How does a small protein hold on to a surface that is part grease and part charge? The Hpt domain protein from Oleidesulfovibrio poses this problem at a largely helical site where leucines and a methionine lie among histidines, arginines and acids. A binder has to cover the nonpolar side chains without depriving the polar ones of partners. Our binder is a nanobody, with three variable loops, CDR1 to CDR3, on a supporting framework.

The target sequence: MATRPMELPVFAPDEAAQHLGLRREDVLYLAGMFLQDVKAWRETLETVAVQPDLLRAAAHRLKGEAANLGAQALRAAAFALESAILSGSCRVQTEELRLALLAELEAFAQEMHDGWQGKEAGVSKVTD

The starting nanobody: EVQLVESGGGLVQAGGSLRLSCVASGIILADNVNAWYRQPPGNERDWVATIIKGITRAADSVKGRFTVSRDNAKNTLYLQMNSLEPEDTATYYCWDQMDDIWGQGTLVTVSS

Co-folded model of the target and the binder:
Amino acid sequence: MATRPMELPVFAPDEAAQHLGLRREDVLYLAGMFLQDVKAWRETLETVAVQPDLLRAAAHRLKGEAANLGAQALRAAAFALESAILSGSCRVQTEELRLALLAELEAFAQEMHDGWQGKEAGVSKVTD
Amino acid sequence: EVQLVESGGGLVQAGGSLRLSCVASGIILADNVNAWYRQPPGNERDWVATIIKGITRAADSVKGRFTVSRDNAKNTLYLQMNSLEPEDTATYYCWDQMDDIWGQGTLVTVSS
Repeated sequence: MATRPMELPVFAPDEAAQHLGLRREDVLYLAGMFLQDVKAWRETLETVAVQPDLLRAAAHRLKGEAANLGAQALRAAAFALESAILSGSCRVQTEELRLALLAELEAFAQEMHDGWQGKEAGVSKVTD
Repeated sequence: EVQLVESGGGLVQAGGSLRLSCVASGIILADNVNAWYRQPPGNERDWVATIIKGITRAADSVKGRFTVSRDNAKNTLYLQMNSLEPEDTATYYCWDQMDDIWGQGTLVTVSS
């Protein structure tokens, strides 16, 4: 597994809600919609892995999506990859950051499934 | 080449209405988080309203009076302002969260 870039929350819905002028329920709804796209994001990051301009564009979009969700670790990994490509980093470093981004995408998906049961319009927290 | 341009501001009497527009070029607004903020004279920029996908929210101070909307075909964000009060006097800005881009602002002055 690629290295985790930082110890940031996988999901911070209250912070995101406050920043965007949304309610917590809105962020949960957006997270549920994003979960439907996780497979597509994984496939995109794999498809564009050796195409720096396309990989940068994907990282940029994913950074913005993650910010809307309070997915702070995911956002940071996307930012790191975008920044590395823009600064001309080598293929090896870029590949490490791409794998780290994929790992954070999976961590977000896992967090939603473990602690936040998905619904058609959003997610609800599962309490034992 | 990427820019947001607000328009529709001006002088209006208290109780009146205005419709602000924000036209985007170089980016597509659809499905992005977009917001209106305002900066009253001598004060900090305050959040007014946010739109993302099918969700709209507005600050308590303008709830029921202001409505944010977006026309994706025209790539334009709107703010409908009704029942205007002197404290609504401010420069109004639109914002696109995806690229963290602000417009230049449009001045709204509400007279007593």

Residues are numbered sequentially along each chain, not by an antibody scheme. Nothing here is measured in a laboratory: the structures are predicted, and each effect is judged by computation. Every step mutates the running best and is compared with it.

What happens when the binder's Asp99, in CDR3, is mutated to His? Computed binding goes down sharply. Asp99 makes a hydrogen bond to the target's His60, whereas the new histidine only rests against it. The binder's Trp95 gains contact with the target's His19, and its Arg57 loses contact with the target's Arg23. Stacking two rings is apparently a poor substitute for pairing an acid with a histidine.

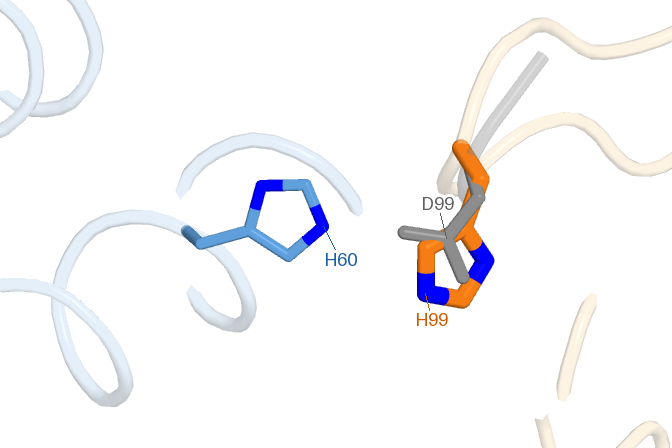
Asp99 to His beside the target's His60, with the old side chain in gray, the new one in orange and target residues in blue. The close-ups each come from a single predicted structure, whose polar contacts are dashed; only those that persist from model to model count as bonds in the text.

And how does Asp99 to Gln fare? It underperforms in silico by a wide margin. The bond to the target's His60 disappears, and Gln99 finds no lasting partner. Since glutamine can form hydrogen bonds too, the missing ingredient may be negative charge. The starting design remains the running best.

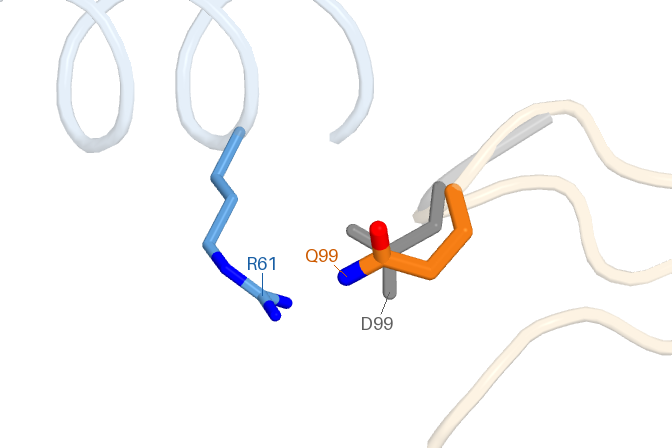
Asp99 to Gln, with the old binder laid onto the new pose and the target's Arg61 drawn.

What about two binder mutations at once, Lys53 to Tyr in CDR2 and Met98 to Gln in CDR3? The pair ranks better and becomes the running best. Tyr53 covers the target's Leu30 and Met33 as the lysine does, but an aromatic ring plausibly suits that greasy patch better than a charged chain. Met98 lies against the target's Arg61 and Gly64, while Gln98 hydrogen-bonds to the backbone of His60. Next door, the binder's Gln97 gains contact with the target's Leu20 and hydrogen bonds to Asn68 and the Gly64 backbone. We cannot divide the credit between the two mutations.

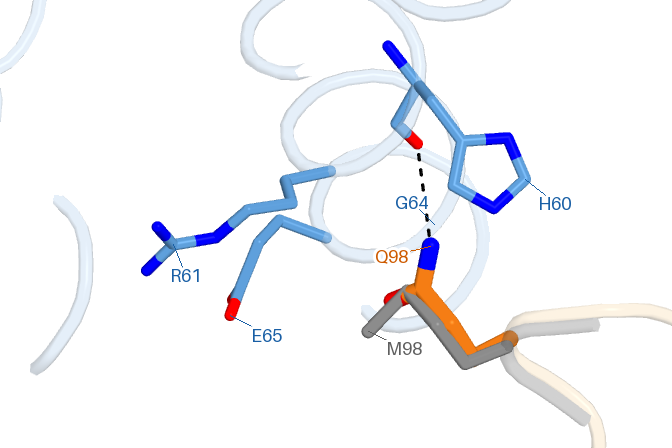
Met98 to Gln, with the target's His60, Arg61, Gly64 and Glu65.

Where do Thr50 to Phe in CDR2 and Gln97 to Thr in CDR3 take us? Together they are predicted to be very damaging, and the nanobody can no longer be placed reliably. In the running best, Thr50 hydrogen-bonds to the backbone of the target's Leu20 and touches Leu22. Phenylalanine has no hydroxyl for that bond, and a threonine at 97 may be too short to reach the target's Gly64 and Asn68. Either could be responsible.

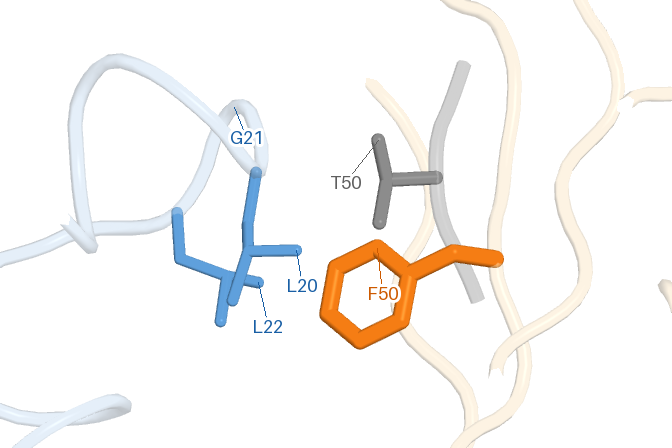
Thr50 to Phe, with the target's Leu20, Gly21 and Leu22.

What follows from mutating the binder's Asn32, in CDR1, to Asp? The variant ranks worse. Neither side chain keeps a steady hold on the target in these models, although the binder's Gln97 loses its contact with the target's Leu20. The contacts offer no clear explanation.

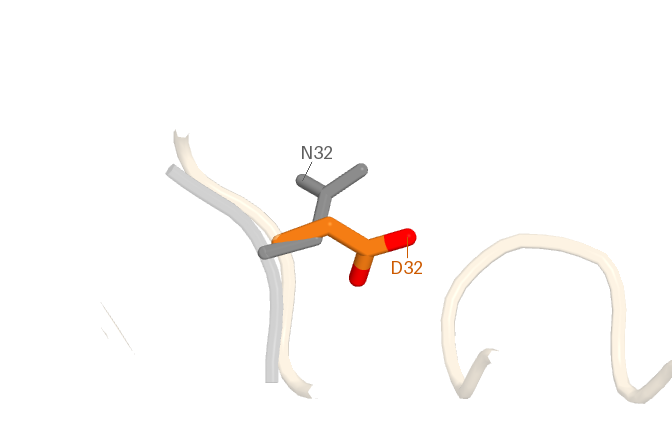
Asn32 to Asp, with no target residue close enough to be drawn.

How about its CDR1 neighbour, Val33 to Gly? This is computed to be strongly unfavorable. Val33 sits against the target's Leu20, while glycine merely grazes Asn68. New contacts appear in CDR2, from Ile52 to the target's Asn68, Tyr53 to Glu65 and Ile55 to Leu30, but they do not compensate. Removing the side chain probably leaves Leu20 less covered and may loosen the loop.

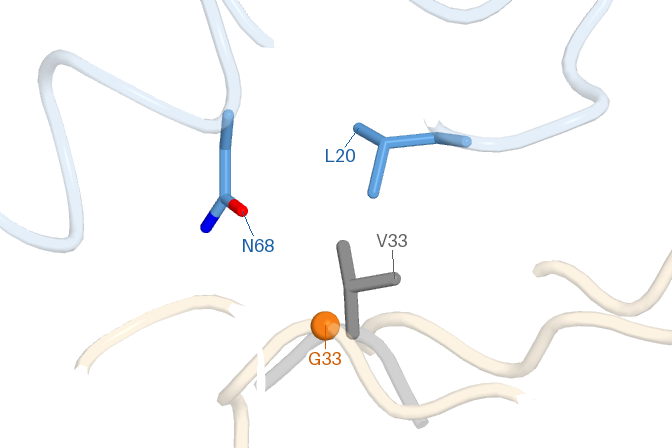
Val33 to Gly, with the target's Leu20 and Asn68.

Back in CDR3, what does Asp99 to Glu do? Computed binding goes up, and this is the new running best. Glu99 keeps the hydrogen bond to the target's His60 and also lies against that residue, although the binder's Gln97 lets go of the target's Leu20. Glutamine is about as long and glutamate differs from it mainly in charge, so the likely lesson is that His60 favors an acid, with extra reach as a bonus.

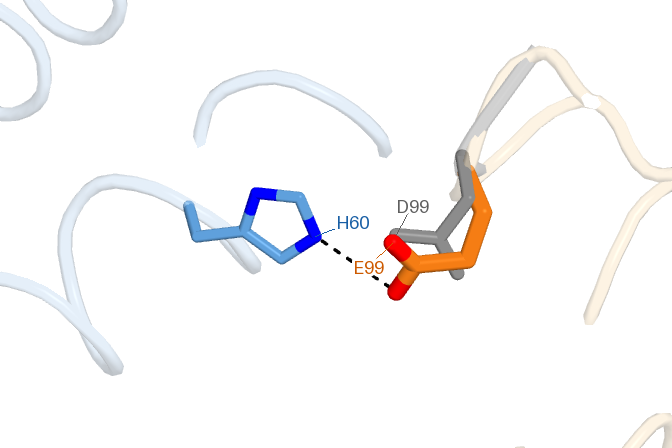
Asp99 to Glu, with the target's His60.

What if Val33 to Thr in CDR1 comes with Ile52 to Phe in CDR2? The combination ranks far worse, with no dependable model of the complex. In the running best, Val33 touches the target's Asn68, and Ile52 nestles against Leu22 and Leu30. One mutation adds polarity and the other bulk, and this step cannot separate their effects.

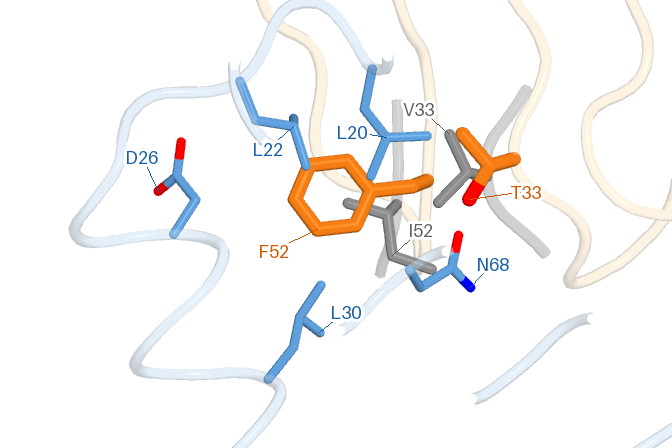
Val33 to Thr and Ile52 to Phe, with the target's Leu20, Leu22, Asp26, Leu30 and Asn68.

How does the binder respond to Thr50 to Met alone? Computed binding goes down steeply, and the pose becomes uncertain. Methionine could in principle pack on the target's Leu22, but it cannot replace the hydroxyl that bonds to the Leu20 backbone. Like phenylalanine, it is also larger than threonine, so a lost bond and crowding are both plausible causes.

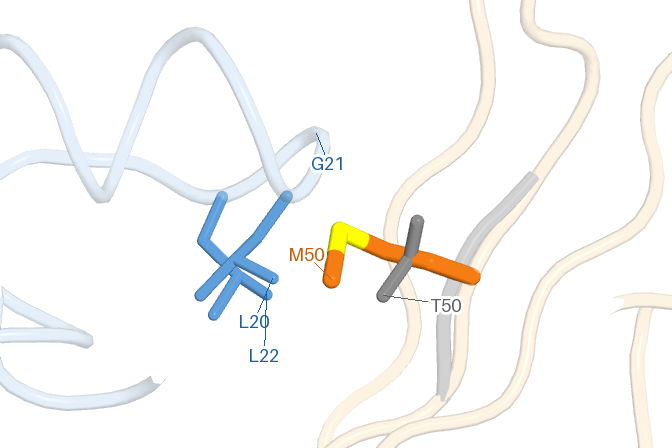
Thr50 to Met, with the variant laid onto the earlier design's pose and the target's Leu20, Gly21 and Leu22 drawn.

What is the effect of Gln98 to Glu in CDR3? It is predicted to be severely damaging, leaving no trustworthy placement on the target. Gln98 touches the target's Arg61 and hydrogen-bonds to the His60 backbone. An acid might seem a natural partner for arginine, but a carboxylate cannot donate a hydrogen bond as an amide can, and the target's Glu65 is close by and may repel it.

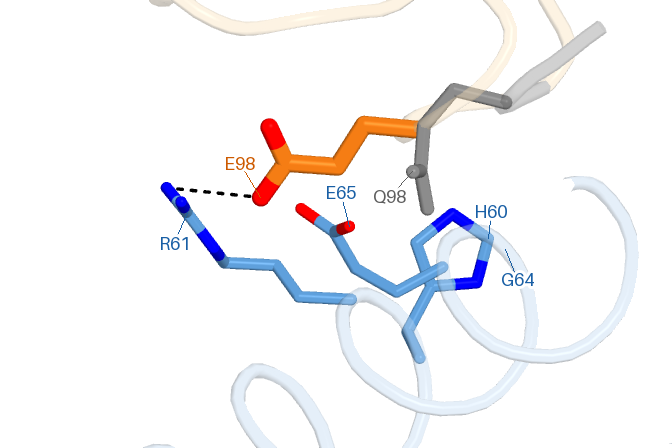
Gln98 to Glu, with the target's His60, Arg61, Gly64 and Glu65.

And Ile52 to Gly, in CDR2? This mutation is computed to be unfavorable. The isoleucine's contacts with the target's Leu22 and Leu30 vanish, and glycine supplies none. The binder's Val33 also parts from the target's Asn68, and its Tyr53 from Met33, which suggests that Ile52 helps seat the residues around it.

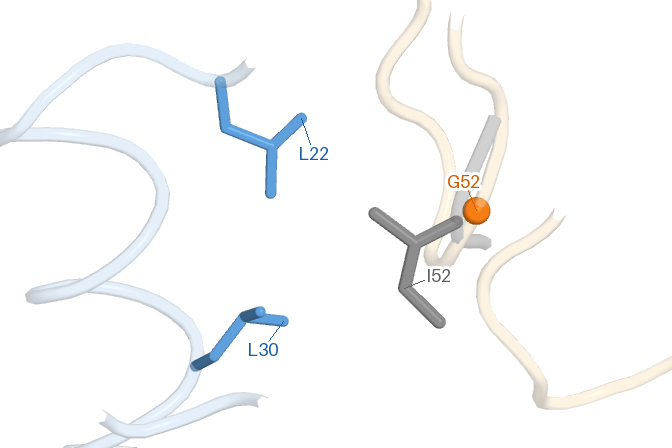
Ile52 to Gly, with the target's Leu22 and Leu30.

What happens further along CDR2, with Arg57 to Leu? The variant underperforms badly in silico, and its position on the target is unresolved. Arg57 lies along the target's Leu22 and Arg23 and forms a salt bridge with Asp26. Leucine removes the closeness of two positive charges, but it also gives up the salt bridge, which seems to matter more.

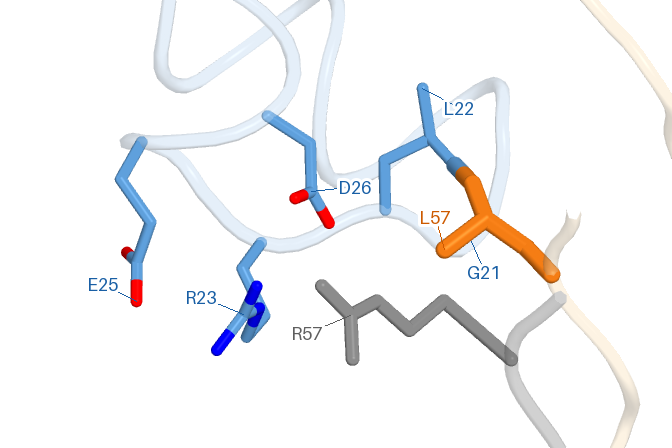
Arg57 to Leu, with the target's Gly21, Leu22, Arg23, Glu25 and Asp26.

What comes of Asp31 to Asn in CDR1 together with Gln98 to Met in CDR3? This pair ranks worse. Asp31 has no regular target partner, and Asn31 only brushes the target's Arg61. Met98 returns to packing on Arg61 and Gly64, without the bond to the His60 backbone. That fits a preference for glutamine at 98, though the second mutation prevents a firm conclusion.

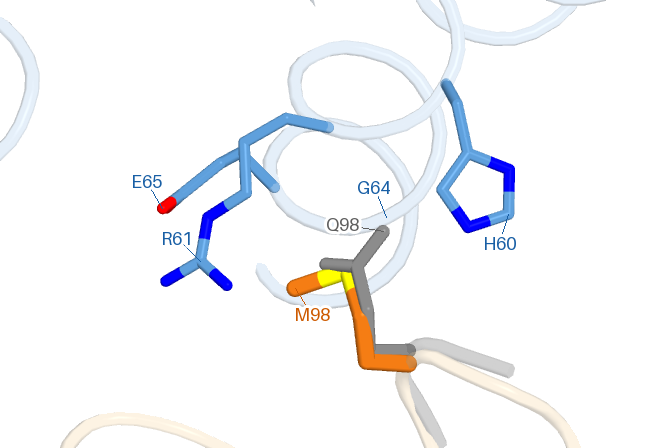
Gln98 to Met, with the target's His60, Arg61, Gly64 and Glu65.

How does Val33 to Leu play out in CDR1? It is predicted to be advantageous and is carried forward as the running best. Where the valine now touches only the target's Asn68, leucine reaches both Asn68 and Leu20, although the binder's Ile52 loses contact with the target's Leu22. Taken with the glycine result, this suggests a space that rewards nonpolar filling.

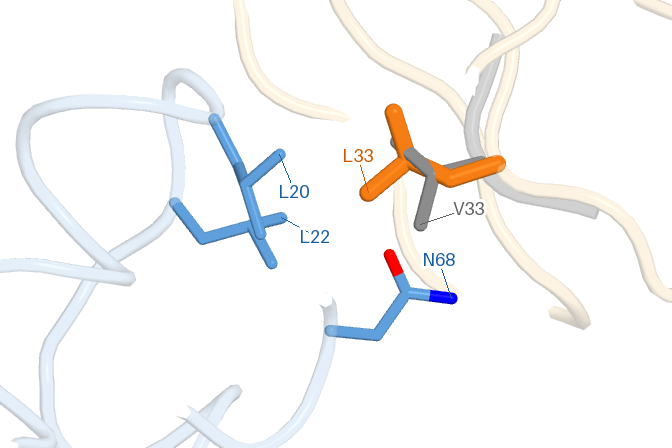
Val33 to Leu, with the target's Leu20, Leu22 and Asn68.

What does Ile52 to Phe do by itself in this design? Computed binding goes down a long way. The ring keeps the contact with the target's Leu30 and adds one with Asn68, but the binder's Thr50 comes away from the target's Leu22. An extra contact need not mean a better fit. With glycine also ranking worse, position 52 appears to want a side chain of intermediate size.

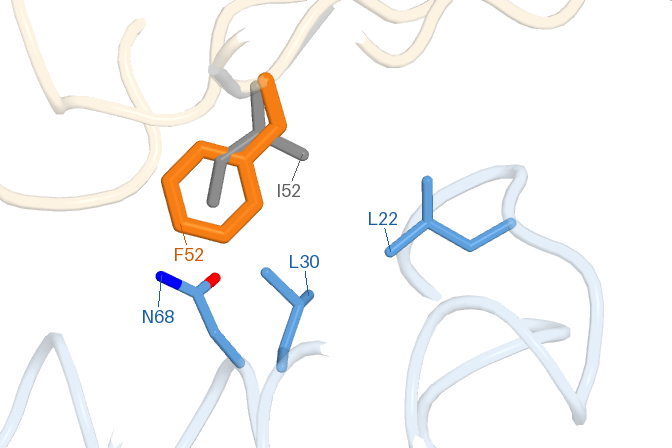
Ile52 to Phe, with the target's Leu22, Leu30 and Asn68.

And what of Leu33 to Glu in CDR1 combined with Thr50 to Met in CDR2? The result is computed to be highly unfavorable, with no convincing pose. A charge replaces the leucine that covers the target's Leu20, and the hydroxyl that bonds to the Leu20 backbone is gone. Since Thr50 to Met is very damaging alone, we learn little about Glu33 itself.

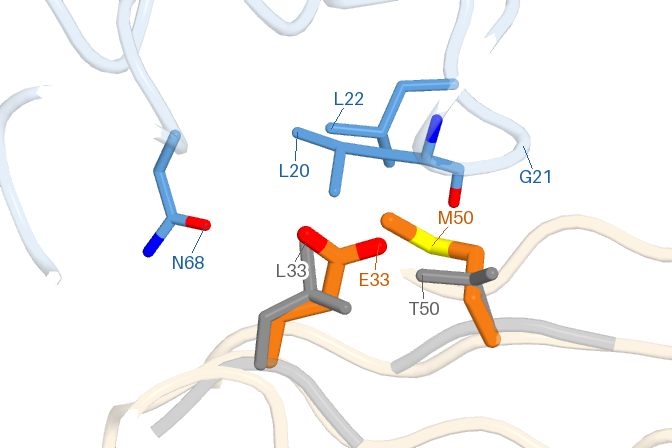
Leu33 to Glu and Thr50 to Met, with the variant laid onto the earlier design's pose and the target's Leu20, Gly21, Leu22 and Asn68 drawn.

The best design overall carries Val33 to Leu, Lys53 to Tyr, Met98 to Gln and Asp99 to Glu. It ranks far better than the start, and its interface is predicted with confidence.

Its sequence: EVQLVESGGGLVQAGGSLRLSCVASGIILADNLNAWYRQPPGNERDWVATIIYGITRAADSVKGRFTVSRDNAKNTLYLQMNSLEPEDTATYYCWDQQEDIWGQGTLVTVSS

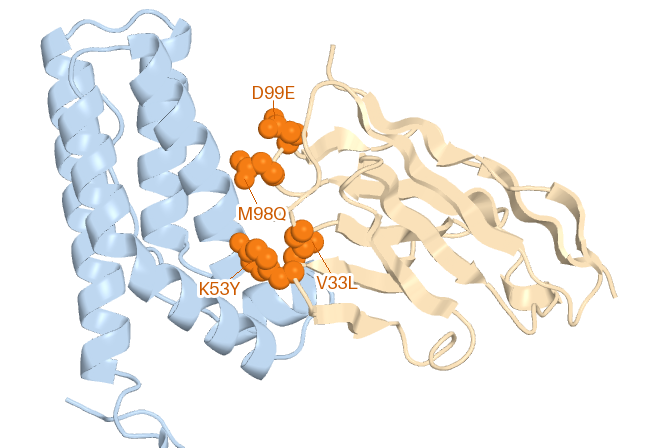
The whole final complex, with the target in pale blue, the binder in pale orange and the side chains that differ from the start as orange spheres.

So what does this target want? Over its nonpolar patch, the predictions favor well-fitted hydrophobic side chains: the binder's Leu33 on the target's Leu20, and Ile52 on Leu30. Tyr53 covers Leu30 and Met33, though it is never tested alone. The binder's Trp47, Ile55 and Trp95 add packing on the target's Gly21, Tyr29 and Leu20 respectively, but are never varied.

Among polar contacts, the predictions favor a small hydroxyl side chain at binder position 50 for the target's Leu20 backbone, arginine at 57 for Asp26, and an acid at 99, preferably glutamate, for His60. Neutral amides appear to suit positions 97 and 98, where they bond to the target's Asn68 and the backbone of Gly64 and His60, and in the final model the binder's Asn32 bonds to the target's Arg61. The predictions argue against glycine at 33 or 52, an aromatic ring at 52, large nonpolar residues at 50, an acid at 32 or 98, and giving up the charge at 57 or 99.